Designing an antibody Fv against a HicA family toxin

The target is a type II toxin-antitoxin system HicA family toxin from Methanospirillum: MPSRKFVALLTKGNARLIRQRGTSHAIFERISGGIKYHAPVVMAKDELSSHYMLIVLRQLGFTDDEIEDLLG

The starting Fv, numbered sequentially along each chain, is: VH: EVQLVESGAEVKKPGSSVKVSCMASGGSFSNYVYSWVRQAPGQGLEWMGGIILVYDIINYAQKFQGRVTITADASTSTVYMELSSLRSEDTAVYYCARISLESITGEDEDVDDVWGQGTTVTVSS VL: QSALTQPASLSGSPGQSITISCSGSSSKLFEYMYISWYQQHPGKAPKLIIYDNSKRPSGVSDRLSGSKSGTTASLTISGLQAEDEADYYCSSWRTYAPAVFGGGTKLTVL

Predicted structure:
Amino acid sequence: MPSRKFVALLTKGNARLIRQRGTSHAIFERISGGIKYHAPVVMAKDELSSHYMLIVLRQLGFTDDEIEDLLG
Amino acid sequence: EVQLVESGAEVKKPGSSVKVSCMASGGSFSNYVYSWVRQAPGQGLEWMGGIILVYDIINYAQKFQGRVTITADASTSTVYMELSSLRSEDTAVYYCARISLESITGEDEDVDDVWGQGTTVTVSS
Amino acid sequence: QSALTQPASLSGSPGQSITISCSGSSSKLFEYMYISWYQQHPGKAPKLIIYDNSKRPSGVSDRLSGSKSGTTASLTISGLQAEDEADYYCSSWRTYAPAVFGGGTKLTVL
């Protein structure tokens, strides 16, 4: 899926952009269970692989069940 | 060739803290991801946390959240792991490991993963 | 987090082939995982021997091969030698991102 659609999924999962680093990546933060999680996310790519999306979602503290629901 | 050199073995009392260092030699320091992985005697490998230097991102395994602190000093090319409130079950070998940032983003043709030699931390009363 | 299951031990004779399995609990997420394998000799740090399911780092023998199908990844060692006696770990991720390691397999060469 394109980066824009993946960012929409991240936002639905309560992740938010907290800073821009250069032109290609933004840092997202997710708070879950009182713990802060961070991941760099590619912002302008036409197609992200399922493997890459799994990496980002795990870094942001999504559970396996949440990941399966989001990637559906 | 790149090497990760860890600090020497430590013997600690319960309730104290330990800080293990991991010095990278050769190559760029900032284009890597550094992780800490521990192994209790006779046990498997356990990921503790990691740092992405170029993005200034640190993530910890939930089990260690609140007890582990990972820091870096670019002037000495050294990554640190500090574990507080030590218990006997924290007795383990603590490894630092390094992978290139590009290896996690796709088209890396060569893998340059490097592990330190391990630091034995013994927690005994 | 996804558990990875390995047999606790396996044995083989010199010259034989042996396969170590690594099974995930979720078929959907396992399809998206890139499985890595580590070899660890006693008293030594783990060494990456397979990454991205089937790729070998430079300097790793072509006797070692990896594959992934369905909910199972496999490490195959052909032409078994004494030096292959070690502990072997699969991982759903290299040493970054909350890595999940299998429990490890002790390989004995008899």

Every structure and binding outcome discussed here is a computational prediction, not a measurement.

The first design makes two substitutions, H:Tyr55→Phe and L:Pro98→Ser (H: and L: mark the binder's heavy and light chains, and unprefixed residues are the target's). In CDR-H2, H:Tyr55 packs against Arg21, His25, Ile27 and Pro40, with hydrogen bonds to His25 and, through backbone, Arg19. In CDR-L3, L:Pro98 rests on Arg58. Swap in the pair and the binder is predicted to end up much stronger. H:Phe55 keeps only Ile27 and Pro40, and L:Ser98 has no steady contact, but the pose shifts and engages CDR-H3. H:Ile104 gains a backbone hydrogen bond to His51, H:Thr105 packs on Tyr52, and H:Glu107 forms a salt bridge with Lys45. These gains probably outweigh the lost CDR-H2 contacts. This design becomes the parent, the baseline for further substitutions.

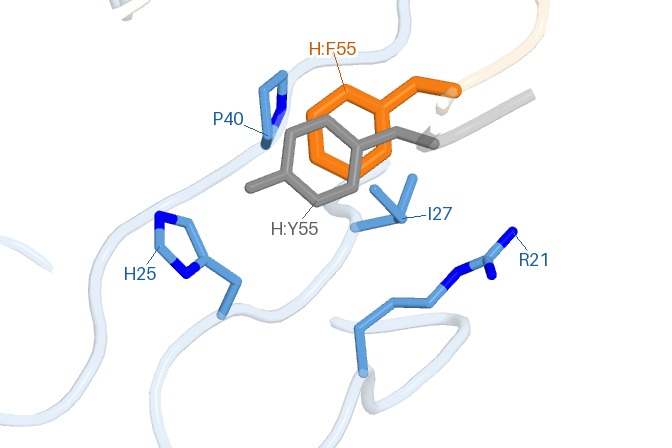
H:Tyr55→Phe is shown with the old side chain gray, the new one orange, and the target's Arg21, His25, Ile27 and Pro40 blue. In every panel, a dashed line is a polar contact in that particular model; some don't hold up in repeat predictions, and the text doesn't count them.

Next come H:Asn59→Trp and L:Tyr34→Leu. The asparagine only grazes Gln59, while the tyrosine, in CDR-L1, packs on His51. With these substitutions, the modelled hold on the target loosens greatly. H:Trp59 reaches Gln59 and hydrogen-bonds to the His38 backbone, and L:Leu34 still meets His51. However, the pose shifts again, breaking the H:Ile104 bond to His51 and parting L:Leu29 from Leu54. The new contacts apparently cannot pay for that rearrangement, and the parent stays.

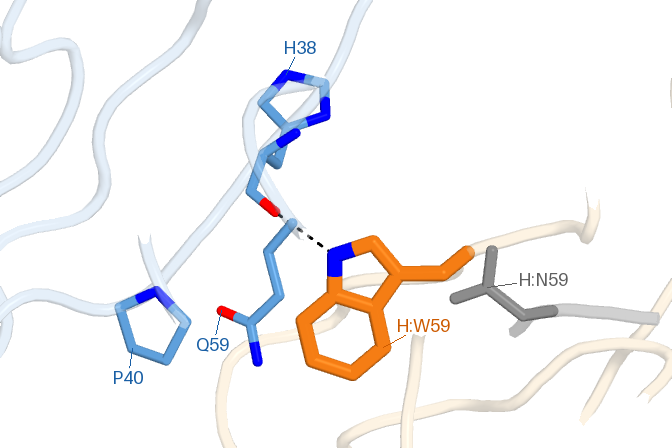
H:Asn59→Trp is shown with His38, Pro40 and Gln59.

Consider H:Phe55→Leu with L:Tyr96→Thr. The phenylalanine covers Ile27 and Pro40. The tyrosine, in CDR-L3, packs on Pro40, Ile55, Val56 and Gln59 and makes a backbone hydrogen bond to Gln59. With the parent as the baseline, the pair sharply lowers predicted affinity. No reliable pose emerges. Removing two rings probably leaves the hydrophobic surface around Pro40 poorly covered, though we cannot divide the blame.

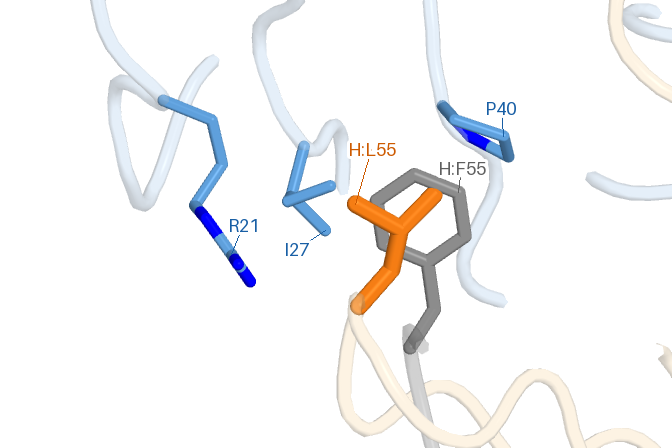
H:Phe55→Leu is shown with Arg21, Ile27 and Pro40.

H:Asn59→Asp and L:Tyr34→Phe revisit the residues that brush Gln59 and pack on His51. The predicted effect is neutral for binding. H:Asp59 makes no steady contact, while L:Phe34 keeps the packing and adds a backbone hydrogen bond to His51. The tyrosine hydroxyl therefore seems dispensable. With no clear gain, neither substitution is kept.

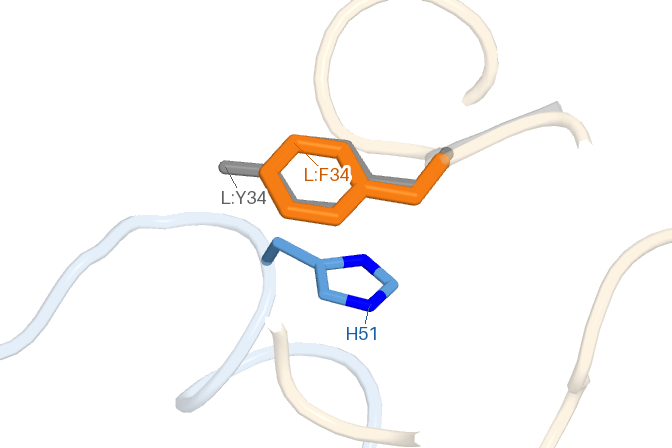
L:Tyr34→Phe is shown with His51.

The same L:Tyr34→Phe, at the His51 contact, is now paired with H:Ile57→Phe, whose isoleucine packs on His38 in a target strand. Here, predicted binding suffers. H:Phe57 spreads over His38, Ala39 and Pro40, and L:Phe34 stays on His51. Since L:Phe34 was tolerated in the previous design, suspicion falls on H:Phe57, but the contacts do not explain the loss.

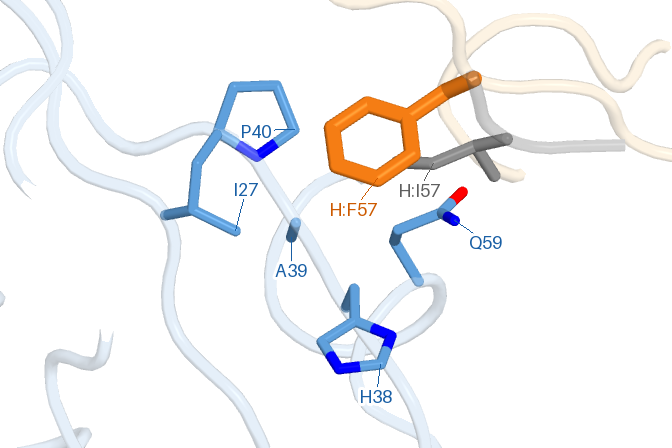
H:Ile57→Phe is shown with Ile27, His38, Ala39, Pro40 and Gln59.

L:Leu29→Gln and L:Tyr32→Leu alter the part of CDR-L1 that faces the target's helices. L:Leu29 packs among Leu54, Asp64, Ile67 and Glu68. L:Tyr32 lies on Ser50 and Leu71 and makes a backbone hydrogen bond to His51. Against the target, this form is predicted to perform worse than the parent. L:Gln29 scarcely reaches Asp64, and L:Leu32 moves over to Leu54 and Asp64, with a backbone bond to Arg58. The leucine seems to take over part of the vacated site while abandoning the tyrosine's own partners.

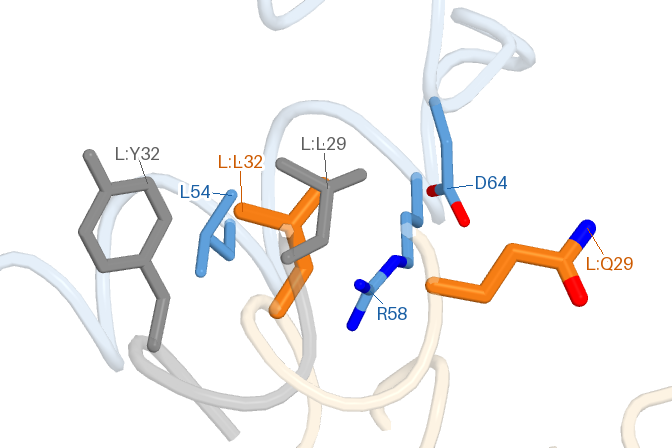
L:Tyr32→Leu and L:Leu29→Gln are shown with Leu54, Arg58 and Asp64, the old binder laid onto the new pose.

L:Leu29→Ala shortens the leucine that sits between Leu54 and Ile67, and L:Arg94→Gln replaces a CDR-L3 arginine that packs against the like-charged Arg58. Make both substitutions and the computed result is a far weaker binder. L:Gln94 does hydrogen-bond to Arg58, but L:Ala29 makes only glancing contacts, and L:Tyr32 loses Leu71. Any relief of charge repulsion is probably overwhelmed by the lost packing.

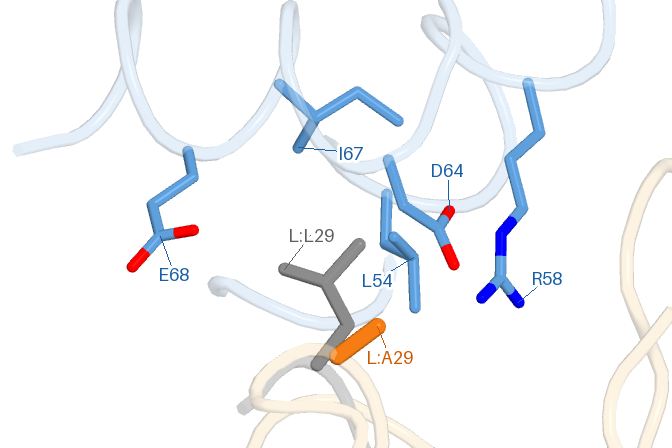
L:Leu29→Ala is shown with Leu54, Arg58, Asp64, Ile67 and Glu68.

L:Lys28→His and L:Trp93→Met change residues that, in the parent, only skim Glu68 and Ile55, respectively. With this pair, the predicted grip loosens drastically. The model finds no dependable pose, and such light contacts hardly explain why. The tryptophan may support the shape of CDR-L3, or the lysine's charge may suit the acidic surface nearby. Neither substitution is kept.

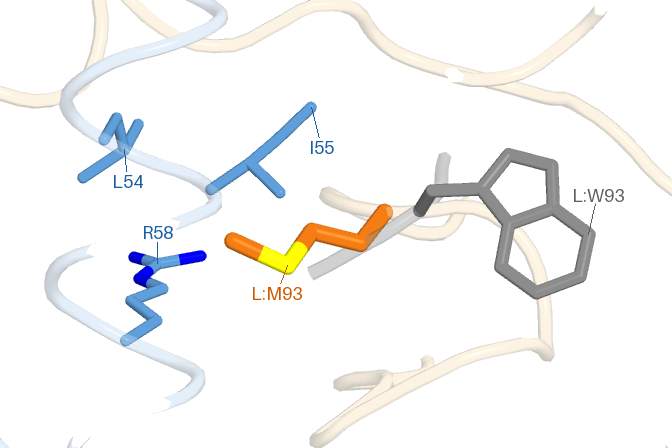
L:Trp93→Met is shown with Leu54, Ile55 and Arg58.

Now take H:Ile104→Ala with L:Tyr32→Trp. Both original residues make backbone hydrogen bonds to His51, and the tyrosine also covers Ser50 and Leu71. Relative to the parent, these substitutions lower predicted affinity. L:Trp32 preserves all those tyrosine contacts, whereas H:Ala104 loses the bond and only brushes His51 and Ile55. The isoleucine's bulk may help seat CDR-H3, since even a backbone bond depends on how a loop is held.

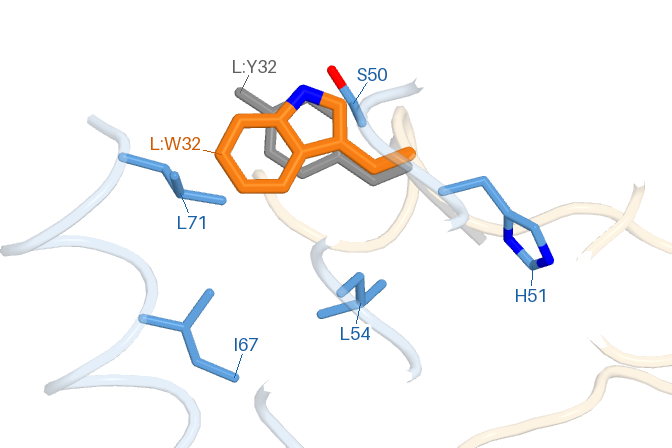
L:Tyr32→Trp is shown with Ser50, His51, Leu54, Ile67 and Leu71.

L:Tyr32→Gln, made alone, tests the ring that lies across Ser50 and Leu71. Its computed effect is strongly unfavorable for binding. The glutamine keeps Ser50 and the backbone bond to His51 but loses Leu71. A flexible polar side chain is likely a poor replacement for a broad aromatic face against that leucine. The parent keeps its tyrosine.

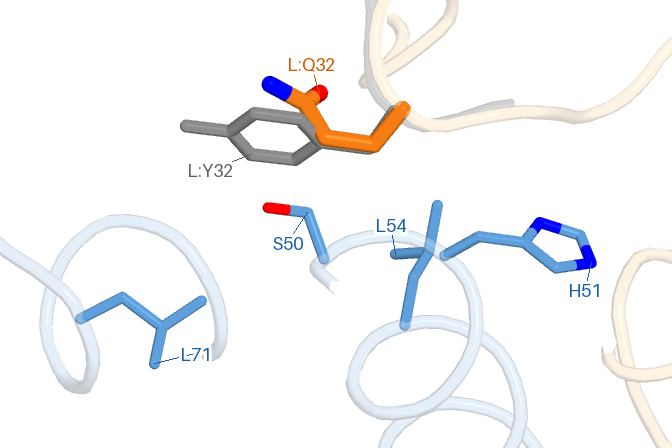
L:Tyr32→Gln is shown with Ser50, His51, Leu54 and Leu71.

L:Tyr32→Trp returns at the Ser50 and Leu71 contact, this time with L:Thr95→Gly. The threonine packs on Arg58 and Gln59 and hydrogen-bonds to Gln59. In this case, predicted binding is essentially unaffected. L:Trp32 again reproduces the tyrosine's contacts. L:Gly95 barely meets the target, but CDR-H2 gains packing on His25, Ile27 and Ala39, which may compensate. The parent stays, and the apparent tolerance of tryptophan points toward H:Ala104 as the earlier liability.

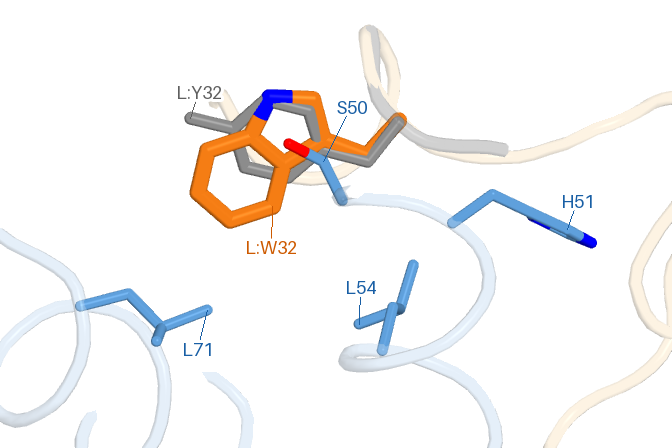
L:Tyr32→Trp is shown with Ser50, His51, Leu54 and Leu71.

L:Leu29→Gly removes the side chain that packs on Leu54, Asp64, Ile67 and Glu68, and changes nothing else. This form is expected to bind far worse than the parent. It yields no trustworthy pose. Glycine both empties the site and makes the loop more flexible. Taken with the glutamine and alanine designs, the result suggests that L:Leu29 is a hydrophobic anchor.

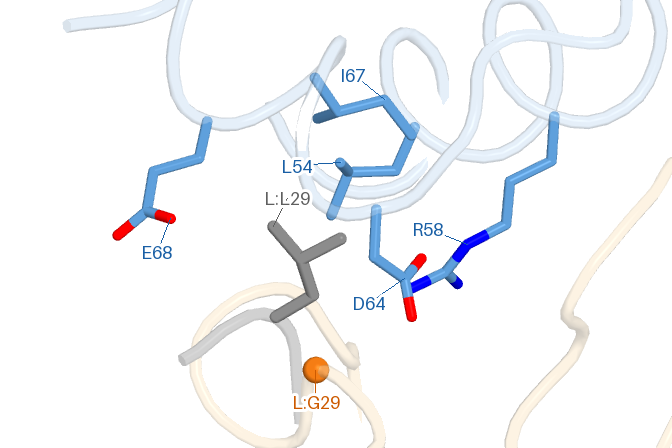
L:Leu29→Gly is shown with Leu54, Arg58, Asp64, Ile67 and Glu68.

H:Leu53→Pro in CDR-H2 and H:Ile99→Thr in CDR-H3 replace residues with no steady target contact. Swap them in and the binder is predicted to come out stronger. Neither new residue engages the target either, although H:Phe55 gains packing on Arg21. The benefit may come from loop shape, since proline restricts the backbone, but the contacts say little and neither substitution is isolated. Both enter the new parent.

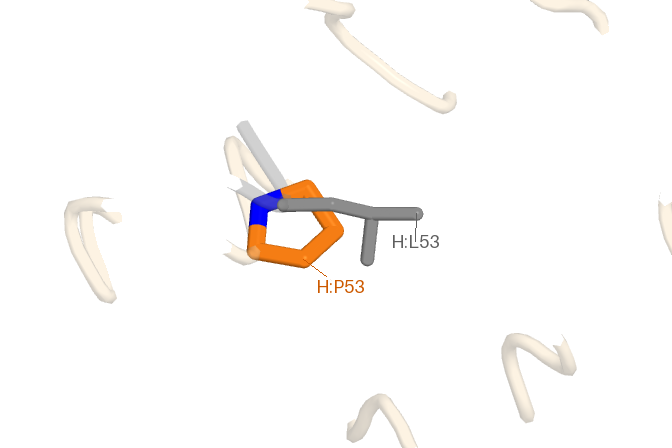
H:Leu53→Pro is shown, with no target residue close enough to be drawn.

L:Ala97→Thr changes a CDR-L3 residue that only just reaches Gln59. With this substitution, the modelled hold on the target tightens. The threonine makes two hydrogen bonds to Gln59, one through backbone. Elsewhere, H:Ile52 regains Pro40 and H:Phe55 lets go of Arg21. A small hydroxyl-bearing side chain suits a glutamine amide, which can both donate and accept hydrogen bonds, and this pairing probably explains the gain. The design becomes the parent.

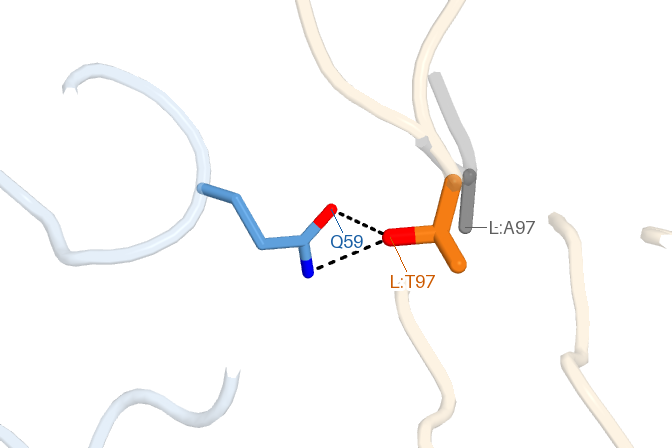
L:Ala97→Thr is shown with Gln59.

H:Phe55→Tyr restores the starting residue at the position that packs on Ile27 and Pro40. Compared with the parent, it keeps predicted affinity near baseline. The tyrosine retains both contacts and adds Arg21, without recovering its original hydrogen bonds. Either ring seems to serve, so the first design's gain may owe more to L:Pro98→Ser or to the combination. The parent retains phenylalanine.

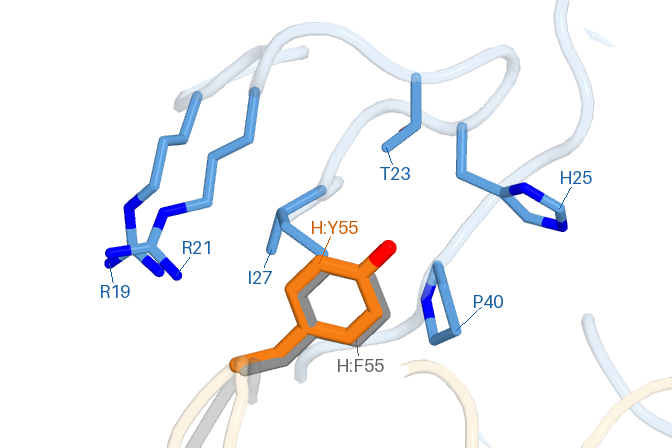
H:Phe55→Tyr is shown with Arg19, Arg21, Thr23, His25, Ile27 and Pro40.

H:Thr105→Val replaces the residue on Tyr52, and L:Leu29→Ile replaces the one among Leu54, Asp64, Ile67 and Glu68. The computed effect on binding is neutral. H:Val105 keeps Tyr52 and adds Ile55, while L:Ile29 keeps all the leucine's partners. Unlike glutamine, alanine or glycine, isoleucine supplies similar hydrophobic bulk, which appears to be what this site needs. The parent is unchanged.

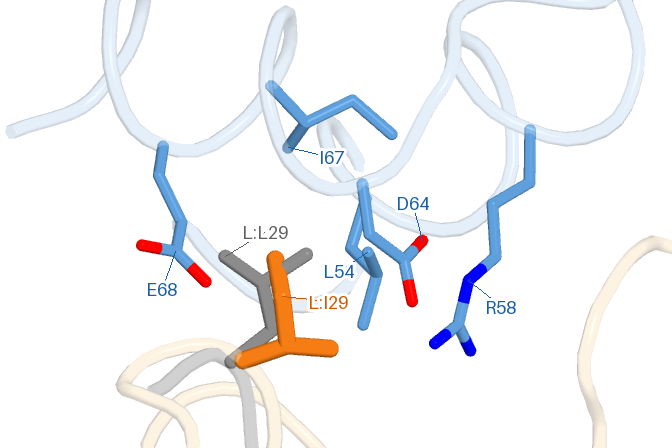
L:Leu29→Ile is shown with Leu54, Arg58, Asp64, Ile67 and Glu68.

H:Leu101→Val shortens a CDR-H3 residue that grazes His25 and Pro40, and L:Tyr34→Asn replaces the ring against His51. With this pair, predicted binding declines. H:Val101 has no steady contact, while L:Asn34 still packs on His51 and adds a backbone hydrogen bond. The designs carrying leucine or asparagine here both fare worse, whereas phenylalanine can be tolerated. That hints at a preference for a ring, although each came with a second substitution.

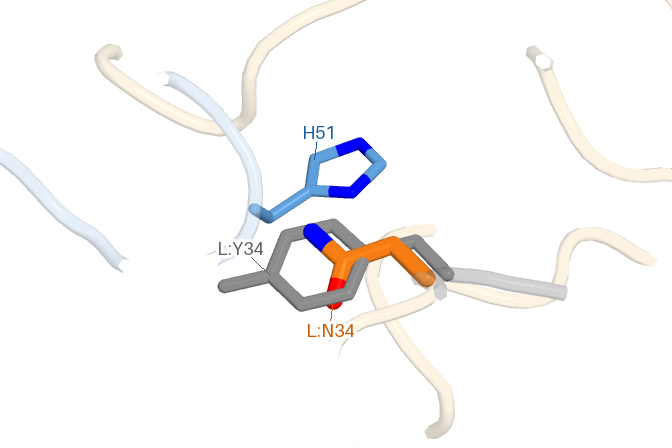
L:Tyr34→Asn is shown with His51.

L:Thr95→Val exchanges a hydroxyl for a methyl group in the residue that packs on Arg58 and Gln59 and hydrogen-bonds to Gln59. Against the target, this form is predicted to perform worse than the parent. The packing survives, but the hydrogen bond goes, as do the backbone bond from L:Thr97 to Gln59 and the contact of H:Ile104 with Ile55. Glycine was tolerated here alongside L:Trp32 in an earlier parent, so the hydroxyl is not always required. Nonpolar bulk beside Gln59 may instead disturb the neighboring bonds.

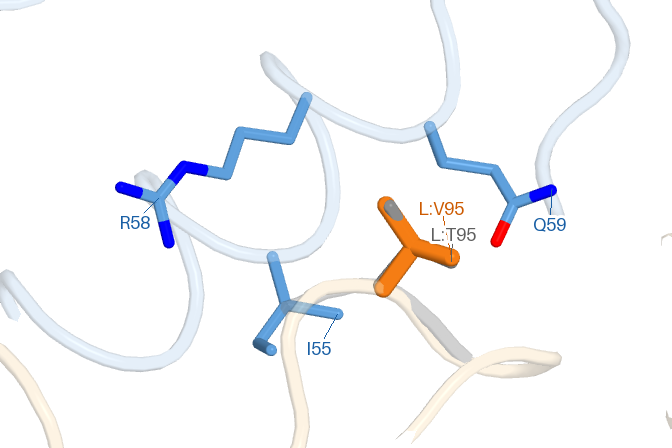
L:Thr95→Val is shown with Ile55, Arg58 and Gln59.

The best design overall carries H:Leu53→Pro, H:Tyr55→Phe, H:Ile99→Thr, L:Ala97→Thr and L:Pro98→Ser. It has a confidently modelled interface and is predicted to bind far better than the starting Fv.

Its sequence is: VH: EVQLVESGAEVKKPGSSVKVSCMASGGSFSNYVYSWVRQAPGQGLEWMGGIIPVFDIINYAQKFQGRVTITADASTSTVYMELSSLRSEDTAVYYCARTSLESITGEDEDVDDVWGQGTTVTVSS VL: QSALTQPASLSGSPGQSITISCSGSSSKLFEYMYISWYQQHPGKAPKLIIYDNSKRPSGVSDRLSGSKSGTTASLTISGLQAEDEADYYCSSWRTYTSAVFGGGTKLTVL

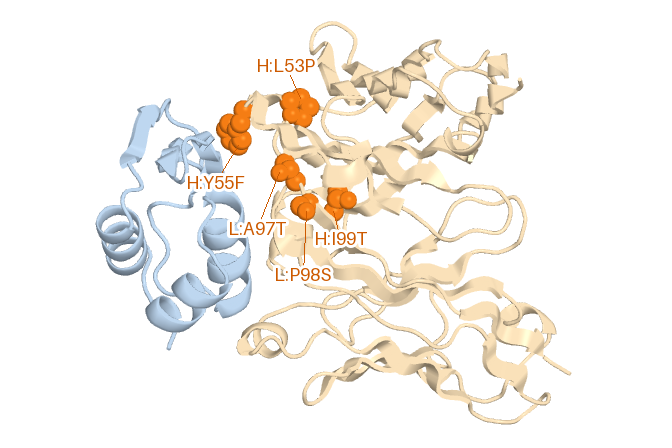
The whole final complex is shown with the target pale blue, the binder pale orange, and the side chains that differ from the start as orange spheres.

The predictions favor a binder that covers the target's helices with the light chain and CDR-H3 while CDR-H2 rests on the strands. The clearest preferences are in CDR-L1: a bulky aliphatic residue such as L:Leu29 or L:Ile29 against Leu54 and Ile67, and an aromatic one such as L:Tyr32 or L:Trp32 reaching Leu71. At Gln59, they favor the small polar side chains of L:Thr95 and L:Thr97. With less certainty, they favor keeping the rings of H:Phe55 (or tyrosine) and L:Tyr96 around Pro40, L:Tyr34 against His51, and a pose that lets H:Ile104, H:Thr105 and H:Glu107 reach His51, Tyr52 and Lys45.

They disfavor shrinking the CDR-L1 anchors or making them polar, and placing valine at L:Thr95. Paired substitutions also caution against enlarging H:Ile57 or H:Asn59, and against treating L:Lys28 and L:Trp93 as expendable because their contacts look light.